# Tuning an antibody against a Sphingomonas DUF4102 protein

The target is a DUF4102 domain-containing protein from Sphingomonas, and the sequence used here may be just one domain of it. The site is a set of strands and their neighboring loops, where positively charged side chains lie among prolines and small polar residues.

Target sequence: MALTALAIRNAKPRAKPHKLADAHSLYLLITPSGAKYWRLGYRFLDKQKTLALGVWPDVGLAEARDKRDAARKLIADSVDPLIETRRRKLCAQIDATIFQGCRRGMVS

The binder is an antibody Fv, with its heavy and light chains each numbered sequentially.

Starting design: VH: QVKLQQSGAEFVKAGASVKLSCKTSGYTSDIYIVHWVKQSPGQGLEWIGEILADQGQTNYNQKFKGKATLTVDKSSSTAYMHLNSLTSEDSAVYYCTSTNEEDISWGQGTTVTVSS VL: DIELTQSPLSLPVSLGDQASISCTSSQSLLDSDGNNTLHWYLQKPGQSPKLLIYTASNLDSGVPDRFSGSGSGTDFTLKISRVEAADLGIYFCSQADQNPITFGGGTKLEIK

In silico complex, binder last:
């Protein structure tokens, strides 16, 4: 069942954390304080994993779905999106002129 | 099932800082959120903030921004709260609580006493 | 911040009595689905708080059915049909409708 922006905006916290599911294992985690975090559940090399995709409303529904779809393409190519996220973060901290591995197409 | 062990009592001077710890065990879910709650004599309970144990994301009570900083060490399953610039108003019992989709558990509390 | 006002501050009872504790919110806690984001905790002497009732009226697992919660919007009540010694302590209501989470001032249930 697909989420709507209205449903997300109206979602209230509970005493325990809970999830609002979207399609293709994208979900919004709602914490007891009412914080709303985008997450993608996925399997990689026979392990269940979770990728953080951002915080609502900074990351809206459309952007969360775009990030999900990008992560799913990596998974289909046998690339762990968690590893790819760490690689991109490291490259942003290092001067790109020194580290050639930061270019697109160096992902593996 | 989930057990929380908090660090021991703290006796500190005004102006100092303290770092409280909350070690968890018995974790059965990948979603695990630690909250911190202050209990002052005669003031009841105040929520300080929360931290997601797996990702380190935080949400604070605005009243405690600048006063409290929440962190987590995943390798030791320990959450921390750093309180800075202590005053006598910070003297209280501080609880950590753990929530996941199944359970809510509370630590035993840590007493902080701030002397002038 | 949403303010929660509990009454009474102290509730002396005899074992076997019915007890009733009030929580009033400064704003409606009713969501569009008809749920109220109001919870009740019990702190027994020397212990940390423990959840009793969530979303105004739902008993947490293992809570005896002599406990009940009711109310909607701004006015909420916790009742104990027959007080037992294990029920003594301080009762807190809590809201999570808005950040920050806030608590009522507490009601001490004690033997008179």
């Amino acid at each position: 069942m697909a989420l709507t922006a209205l449903a997300i905006r109206n979602a209230k916290p509970r005493a325990k954390p809970h999830k609002l599911a979207d399609a293709h294992s994208l979900y919004l985690l709602i914490t007891p304080s009412g914080a709303k975090y985008w997450r993608l559940g996925y399997r990689f090399l026979d392990k269940q994993k979770t990728l953080a995709l951002g915080v609502w409303p900074d990351v809206g529904l459309a952007e969360a779905r775009d990030k999900r779809d990008a992560a799913r393409k990596l998974i289909a190519d046998s690339v762990d999106p968690l590893i790819e996220t760490r690689r991109r973060k490291l490259c942003a901290q290092i001067d790109a002129t020194i580290f050639q591995g930061c270019r697109r197409g160096m992902v593996s | 099932q989930v057990k929380l062990q908090q660090s021991g009592a703290e006796f500190v001077k005004a102006g100092a800082s303290v770092k409280l710890s909350c070690k968890t065990s018995g974790y059965t879910s990948d979603i695990y959120i630690v909250h911190w709650v202050k209990q002052s004599p005669g003031q009841g309970l105040e929520w300080i903030g929360e931290i997601l144990a797996d990702q380190g994301q935080t949400n604070y009570n605005q009243k405690f921004k600048g006063k409290a900083t929440l962190t987590v060490d995943k390798s030791s399953s320990t959450a921390y709260m750093h309180l800075n610039s202590l005053t006598s108003e910070d003297s209280a019992v501080y609880y950590c609580t753990s929530t996941n989709e199944e359970d809510i558990s509370w630590g035993q509390g840590t007493t902080v006493t701030v002397s002038s | 911040d949403i303010e929660l006002t509990q009454s009474p501050l102290s509730l002396p009872v005899s074992l076997g009595d019915q007890a009733s504790i009030s929580c009033t919110s400064s704003q409606s806690l009713l969501d569009s689905d008809g749920n109220n984001t109001l919870h009740w905790y019990l702190q027994k002497p020397g212990q940390s708080p423990k959840l009793l009732i969530y979303t105004a009226s739902n008993l947490d697992s293992g809570v005896p059915d002599r406990f009940s919660g009711s109310g909607s919007g701004t006015d909420f009540t916790l009742k104990i049909s027959r007080v037992e010694a294990a029920d003594l302590g301080i009762y807190f209501c809590s809201q999570a409708d808005q950040n920050p989470i806030t608590f009522g001032g507490g009601t001490k249930l004690e033997i008179k």

Every structure and outcome here is a computed prediction, and none rests on a binding measurement. Each trial alters the best design so far, called the parent, and is compared with it.

## Isoleucine in place of heavy Leu52

Heavy Leu52, in CDR-H2, rests against target Tyr37. What happens with its isomer, isoleucine?

Predicted binding is reduced, so leucine stays. Isoleucine still meets Tyr37, and the contacts alone do not explain the loss. Its branch lies closer to the backbone, which may suit this spot less well.

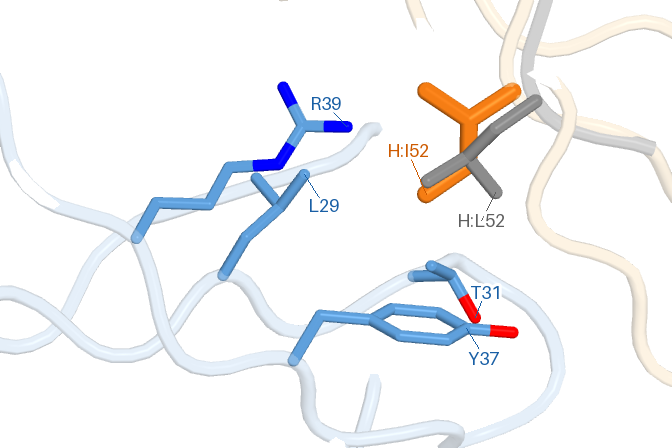
Isoleucine (orange) in place of heavy Leu52 (gray), with target Leu29, Thr31, Tyr37 and Arg39 in blue. Dashes in these pictures mark polar contacts in a single prediction; a bond that most other predictions lack is treated as absent in the text.

## Alanine in place of heavy Glu50, glutamate in place of light Tyr54

Heavy Glu50, in CDR-H2, hydrogen-bonds to target Thr31 and Ser33, while light Tyr54, in the framework, only grazes target Ala15. How does the design fare with alanine and glutamate, respectively?

The result is a large predicted loss, and the parent stands. The model cannot place this variant reliably. Alanine lacks the carboxylate that accepts bonds from the target's hydroxyls, a plausible cause, though the light substitution may contribute.

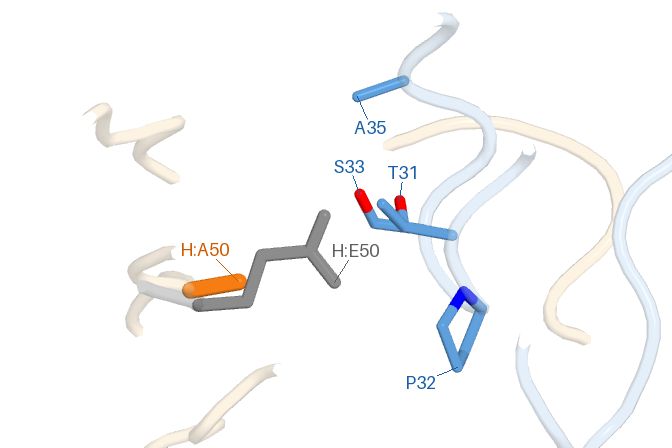
Alanine in place of heavy Glu50, overlaid on the parent's pose, with target Thr31, Pro32, Ser33 and Ala35.

## Tyrosine in place of light Asp31

Light Asp31, in CDR-L1, lies against target Lys12. Does it matter if this acid becomes tyrosine?

Predicted binding is essentially unchanged, and aspartate is kept. Tyrosine also leans on Lys12, suggesting that an aromatic ring beside the lysine serves about as well as a negative charge.

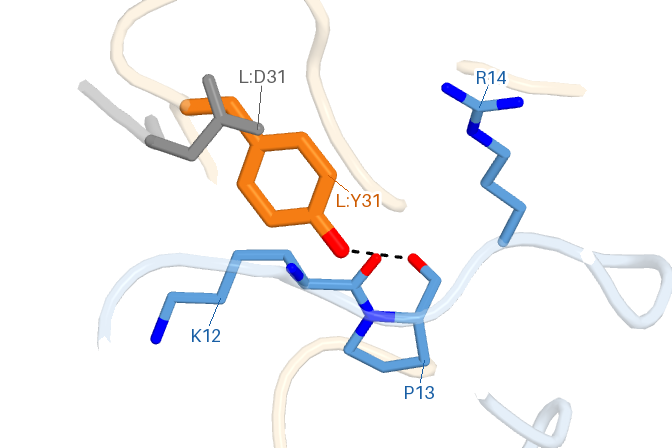
Tyrosine in place of light Asp31, with target Lys12, Pro13 and Arg14.

## Glycine in place of heavy Asn59, threonine in place of heavy Asn100

Heavy Asn59 hydrogen-bonds to target Ser33 and touches Ala35. Heavy Asn100, in CDR-H3, brushes target Lys16 and Pro17. What follows from glycine at the first position and threonine at the second?

By the model, this variant is far less likely to bind, and it is dropped. Glycine only skims target Tyr37, while threonine keeps the same faint contacts. Heavy Glu50 also loses its packing and backbone bond with target Ser33. Removing the Asn59 amide may be costly, but the two substitutions cannot be separated.

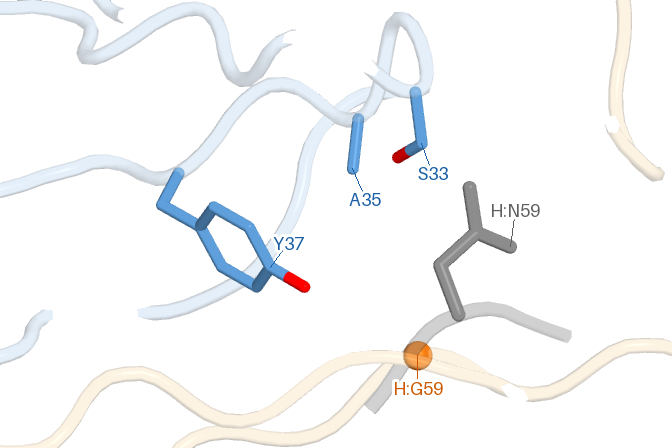
Glycine in place of heavy Asn59, with target Ser33, Ala35 and Tyr37.

## Glutamine in place of light Asn99

Light Asn99, in CDR-L3, makes only glancing contact with target Ser33. What does glutamine, one carbon longer, do here?

It brings a large predicted loss, so asparagine remains. Glutamine brushes target Ser33, Gly34 and Ala35, and the heavy chain's contacts shift. Heavy His35 leaves target Pro32, heavy Glu50 trades part of its hold on Ser33 for target Tyr37, and heavy Gln57 bonds to target Arg39. The extra length may nudge the target's Ser33 loop out of position.

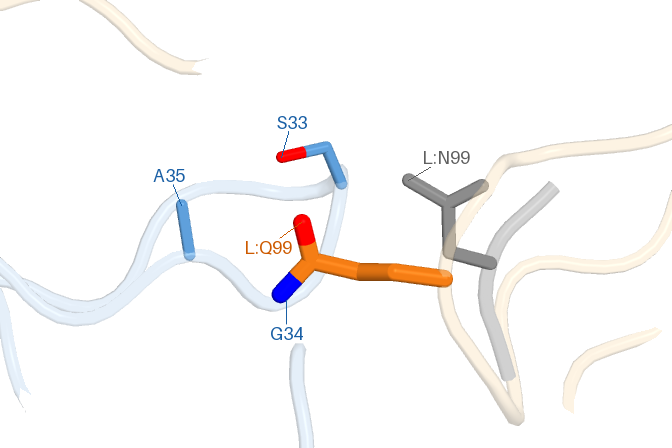
Glutamine in place of light Asn99, with target Ser33, Gly34 and Ala35.

## Tryptophan in place of heavy Gln57, tyrosine in place of heavy Asn100

Heavy Gln57 sits against target Tyr37, and heavy Asn100 lies at the edge of target Lys16 and Pro17. How does the interface respond to tryptophan and tyrosine at these positions?

The variant is expected to be a much weaker binder and is set aside. No dependable bound structure emerges. Either ring could crowd the interface, but this trial cannot say which.

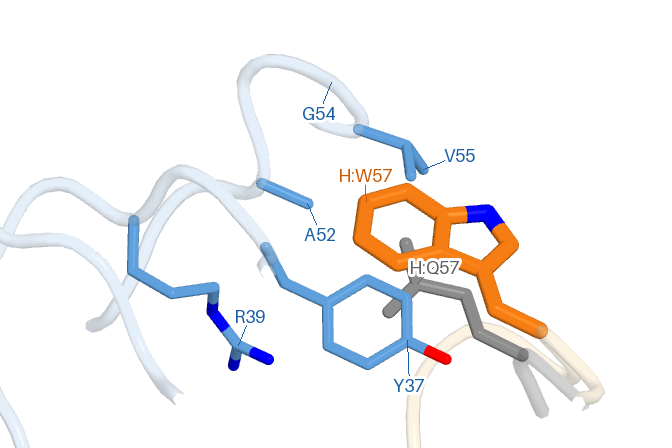
Tryptophan in place of heavy Gln57, with target Tyr37, Arg39, Ala52 and Val55.

## Tyrosine in place of heavy Leu52, aspartate in place of heavy Asn100

What if heavy Leu52, beside target Tyr37, becomes tyrosine, while heavy Asn100, near target Lys16 and Pro17, becomes aspartate?

Predicted binding is sharply reduced, and neither substitution is kept. The pose is too uncertain to read contacts from. Tyrosine may be too bulky, or the new charge may unsettle CDR-H3.

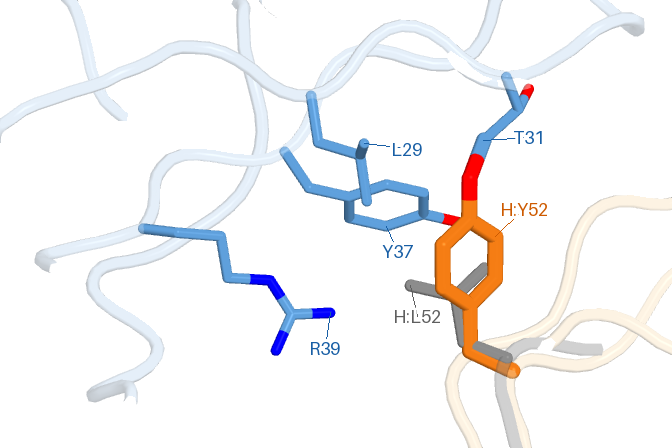
Tyrosine in place of heavy Leu52, with target Leu29, Thr31, Tyr37 and Arg39.

## Tyrosine in place of heavy Asn100

Heavy Asn100 scarcely reaches target Lys16 and Pro17. What does tyrosine do here on its own?

The model makes this design far less likely to bind, and the parent stays. Again there is no trustworthy pose. This substitution could therefore account for the earlier loss alongside heavy Trp57, whose own effect remains unknown. Asn100 may help shape CDR-H3, which would also fit the losses in the pairs containing threonine and aspartate.

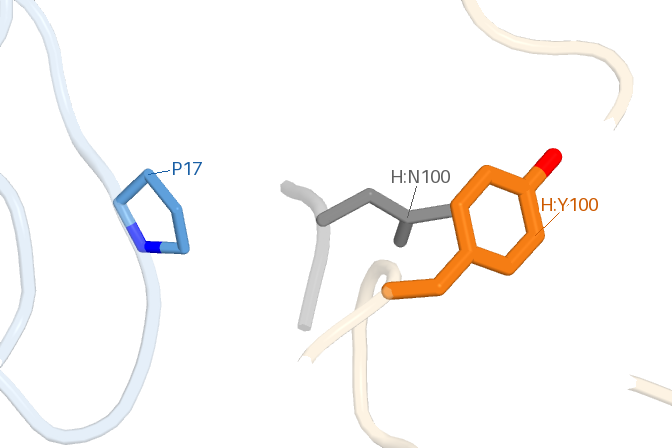
Tyrosine in place of heavy Asn100, with target Pro17.

## Histidine in place of heavy Asn59

Heavy Asn59 bonds to target Ser33 and rests on Ala35. How does histidine compare?

Predicted binding is about the same, so asparagine stays. Histidine preserves both interactions and also presses against Ser33. Its ring nitrogens can play the part of an amide, so the position probably calls for a hydrogen-bonding side chain, which glycine lacks.

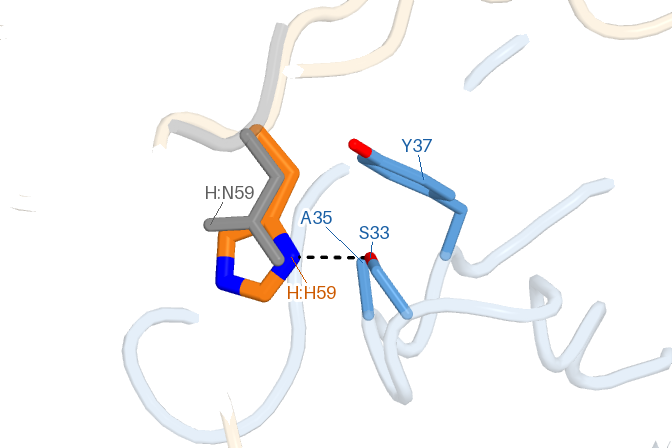
Histidine in place of heavy Asn59, with target Ser33, Ala35 and Tyr37.

## Glutamate in place of heavy Leu52, aspartate in place of light Ser32

Heavy Leu52 contacts target Tyr37, and light Ser32 just reaches target Asn10. What comes of making them glutamate and aspartate, respectively?

The pair gives a predicted loss and is discarded. Heavy Glu52 forms a salt bridge with target Arg39, which heavy Gln55 and Gln57 now also engage. However, heavy Asp54 loses its own bridge to that arginine, and the leucine's packing on Tyr37 is gone. The new acid seems merely to displace an existing partner, though the light substitution may share responsibility.

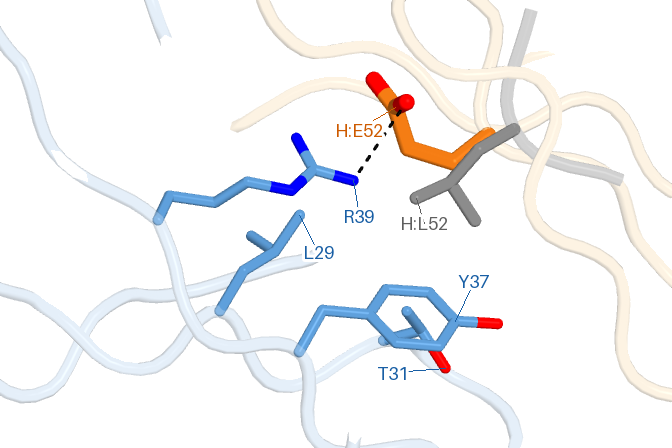
Glutamate in place of heavy Leu52, with target Leu29, Thr31, Tyr37 and Arg39.

## Glycine in place of light Ala96

Light Ala96, in CDR-L3, sits against target Pro13. What is the effect of glycine, which removes its methyl group?

Predicted binding is improved, and this design becomes the parent. Glycine only grazes target Pro13 and Pro32, so added contact does not explain the gain. It may relieve crowding or let the loop adopt a more comfortable backbone shape.

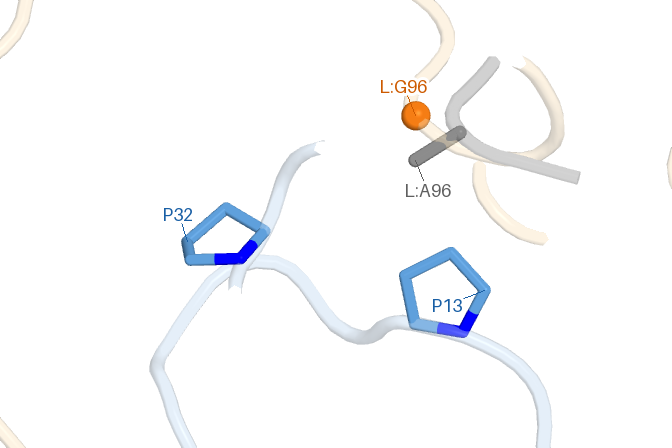
Glycine in place of light Ala96, with target Pro13 and Pro32.

## Serine in place of heavy Thr99

Heavy Thr99, in CDR-H3, loosely borders target Ala15, Pro17 and Pro32. Does the smaller serine make a difference?

Predicted binding holds about level, and threonine is retained. Serine keeps those faint contacts and also brushes target Lys16. Heavy Gln57 gains a bond to target Arg39 and heavy Glu101 meets target His18, while heavy Glu50 loses its packing and backbone bond with target Ser33. These shifts may cancel out, or may simply matter little.

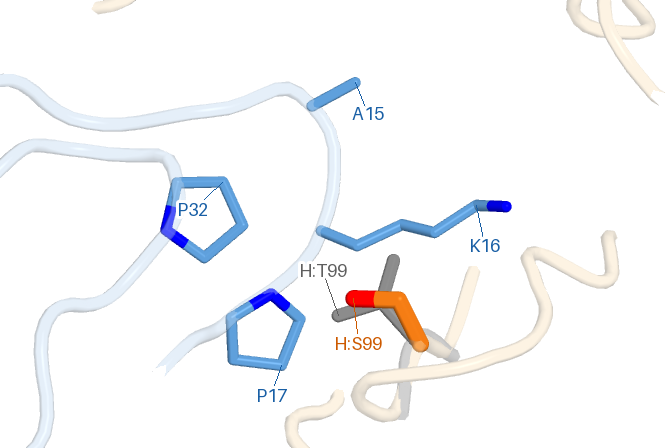
Serine in place of heavy Thr99, with target Ala15, Lys16, Pro17 and Pro32.

## Tyrosine in place of heavy Asp54

Heavy Asp54, in CDR-H2, forms a salt bridge with target Arg39. How does tyrosine fare in its place?

This variant is expected to be a weaker binder, so aspartate stays. Tyrosine finds no consistent contact with the target. The lost charge pair is the likely cause, in contrast to light Asp31, which has no salt bridge to lose and tolerates the same substitution.

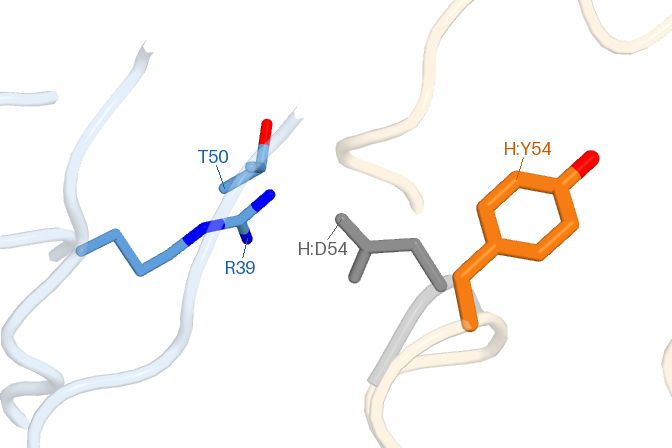
Tyrosine in place of heavy Asp54, with target Arg39 and Thr50.

## Tryptophan in place of heavy Ile31, histidine in place of heavy Gln55

In the parent, heavy Ile31 of CDR-H1 touches target Leu29, and heavy Gln55 hovers near target Arg39, Thr50 and Ala52. What happens with tryptophan at the first and histidine at the second?

The outcome is a predicted gain, and both are carried forward. Tryptophan spreads across target Pro17, Lys19 and Leu29. Histidine hydrogen-bonds to the backbone of target Thr50 and rests on Ala52, and heavy Glu101 gains a salt bridge with target Lys19. The broad indole plausibly suits the hydrocarbon surfaces of proline, lysine and leucine, but either substitution could be driving the gain.

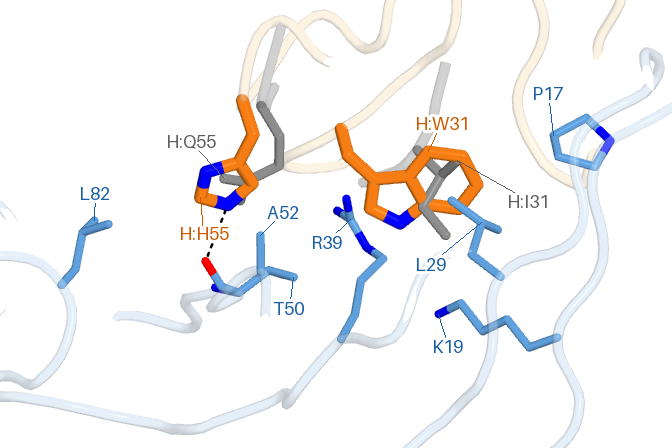
Tryptophan in place of heavy Ile31 and histidine in place of heavy Gln55, with target Pro17, Lys19, Leu29, Thr50 and Ala52.

## Leucine in place of light Thr37, valine in place of light Pro100

Light Thr37, in CDR-L1, skims target Pro13, and light Pro100, in CDR-L3, has no lasting target contact. What do leucine and valine, respectively, change?

By the model, the design is more likely to bind, and it becomes the parent. Leucine lies against target Lys12. The backbones of light Val100 and Asn99 now hydrogen-bond to that of target Ser33, and Asn99 also bonds to the backbone of target Ala35. Proline has no backbone NH, so replacing it may help the loops pair up, although leucine's packing could matter too.

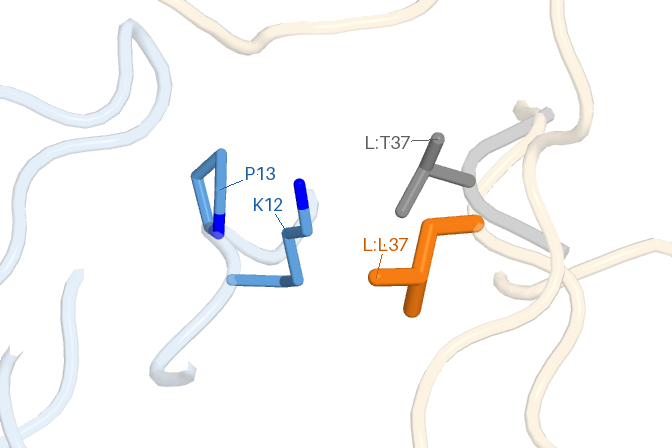
Leucine in place of light Thr37, with target Lys12 and Pro13.

## The resulting design

The best design overall combines heavy Trp31 and His55 with light Leu37, Gly96 and Val100. It is expected to be a much stronger binder than the starting design, and its interface is modelled with confidence.

Final design: VH: QVKLQQSGAEFVKAGASVKLSCKTSGYTSDWYIVHWVKQSPGQGLEWIGEILADHGQTNYNQKFKGKATLTVDKSSSTAYMHLNSLTSEDSAVYYCTSTNEEDISWGQGTTVTVSS VL: DIELTQSPLSLPVSLGDQASISCTSSQSLLDSDGNNLLHWYLQKPGQSPKLLIYTASNLDSGVPDRFSGSGSGTDFTLKISRVEAADLGIYFCSQGDQNVITFGGGTKLEIK

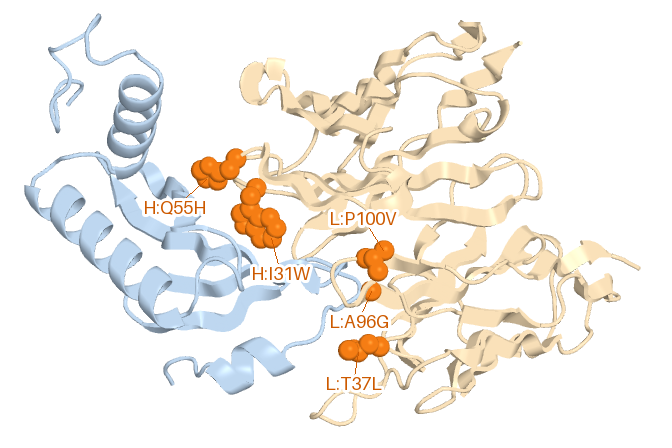
The whole final complex, with the target in pale blue, the binder in pale orange and side chains that differ from the start as orange spheres.

## What this target wants from a binder

Around the target's stretch from Thr31 to Ala35, the predictions favor closely fitted polar partners: heavy Glu50, asparagine or histidine at heavy 59, and a CDR-L3 backbone free to hydrogen-bond. That light loop does best with Gly96, Asn99 and Val100.

For packing, they favor heavy Leu52 on target Tyr37, a broad aromatic at heavy 31 over target Pro17, Lys19 and Leu29, heavy His55 on target Ala52, and light Leu37 along target Lys12. Heavy Trp31 and His55 are supported only as a pair, as are light Leu37 and Val100. Acids meet the target's positive charges, with heavy Asp54 at Arg39, heavy Glu101 at Lys19 and light Asp97 at Lys12.

The predictions argue against reshaping heavy Leu52, giving up the heavy Asp54 salt bridge and, less certainly, stripping the polar side chains from heavy 50 and 59. They strongly disfavor glutamine at light 99 and tyrosine at heavy 100, which shows that a residue with little target contact is not necessarily free to change.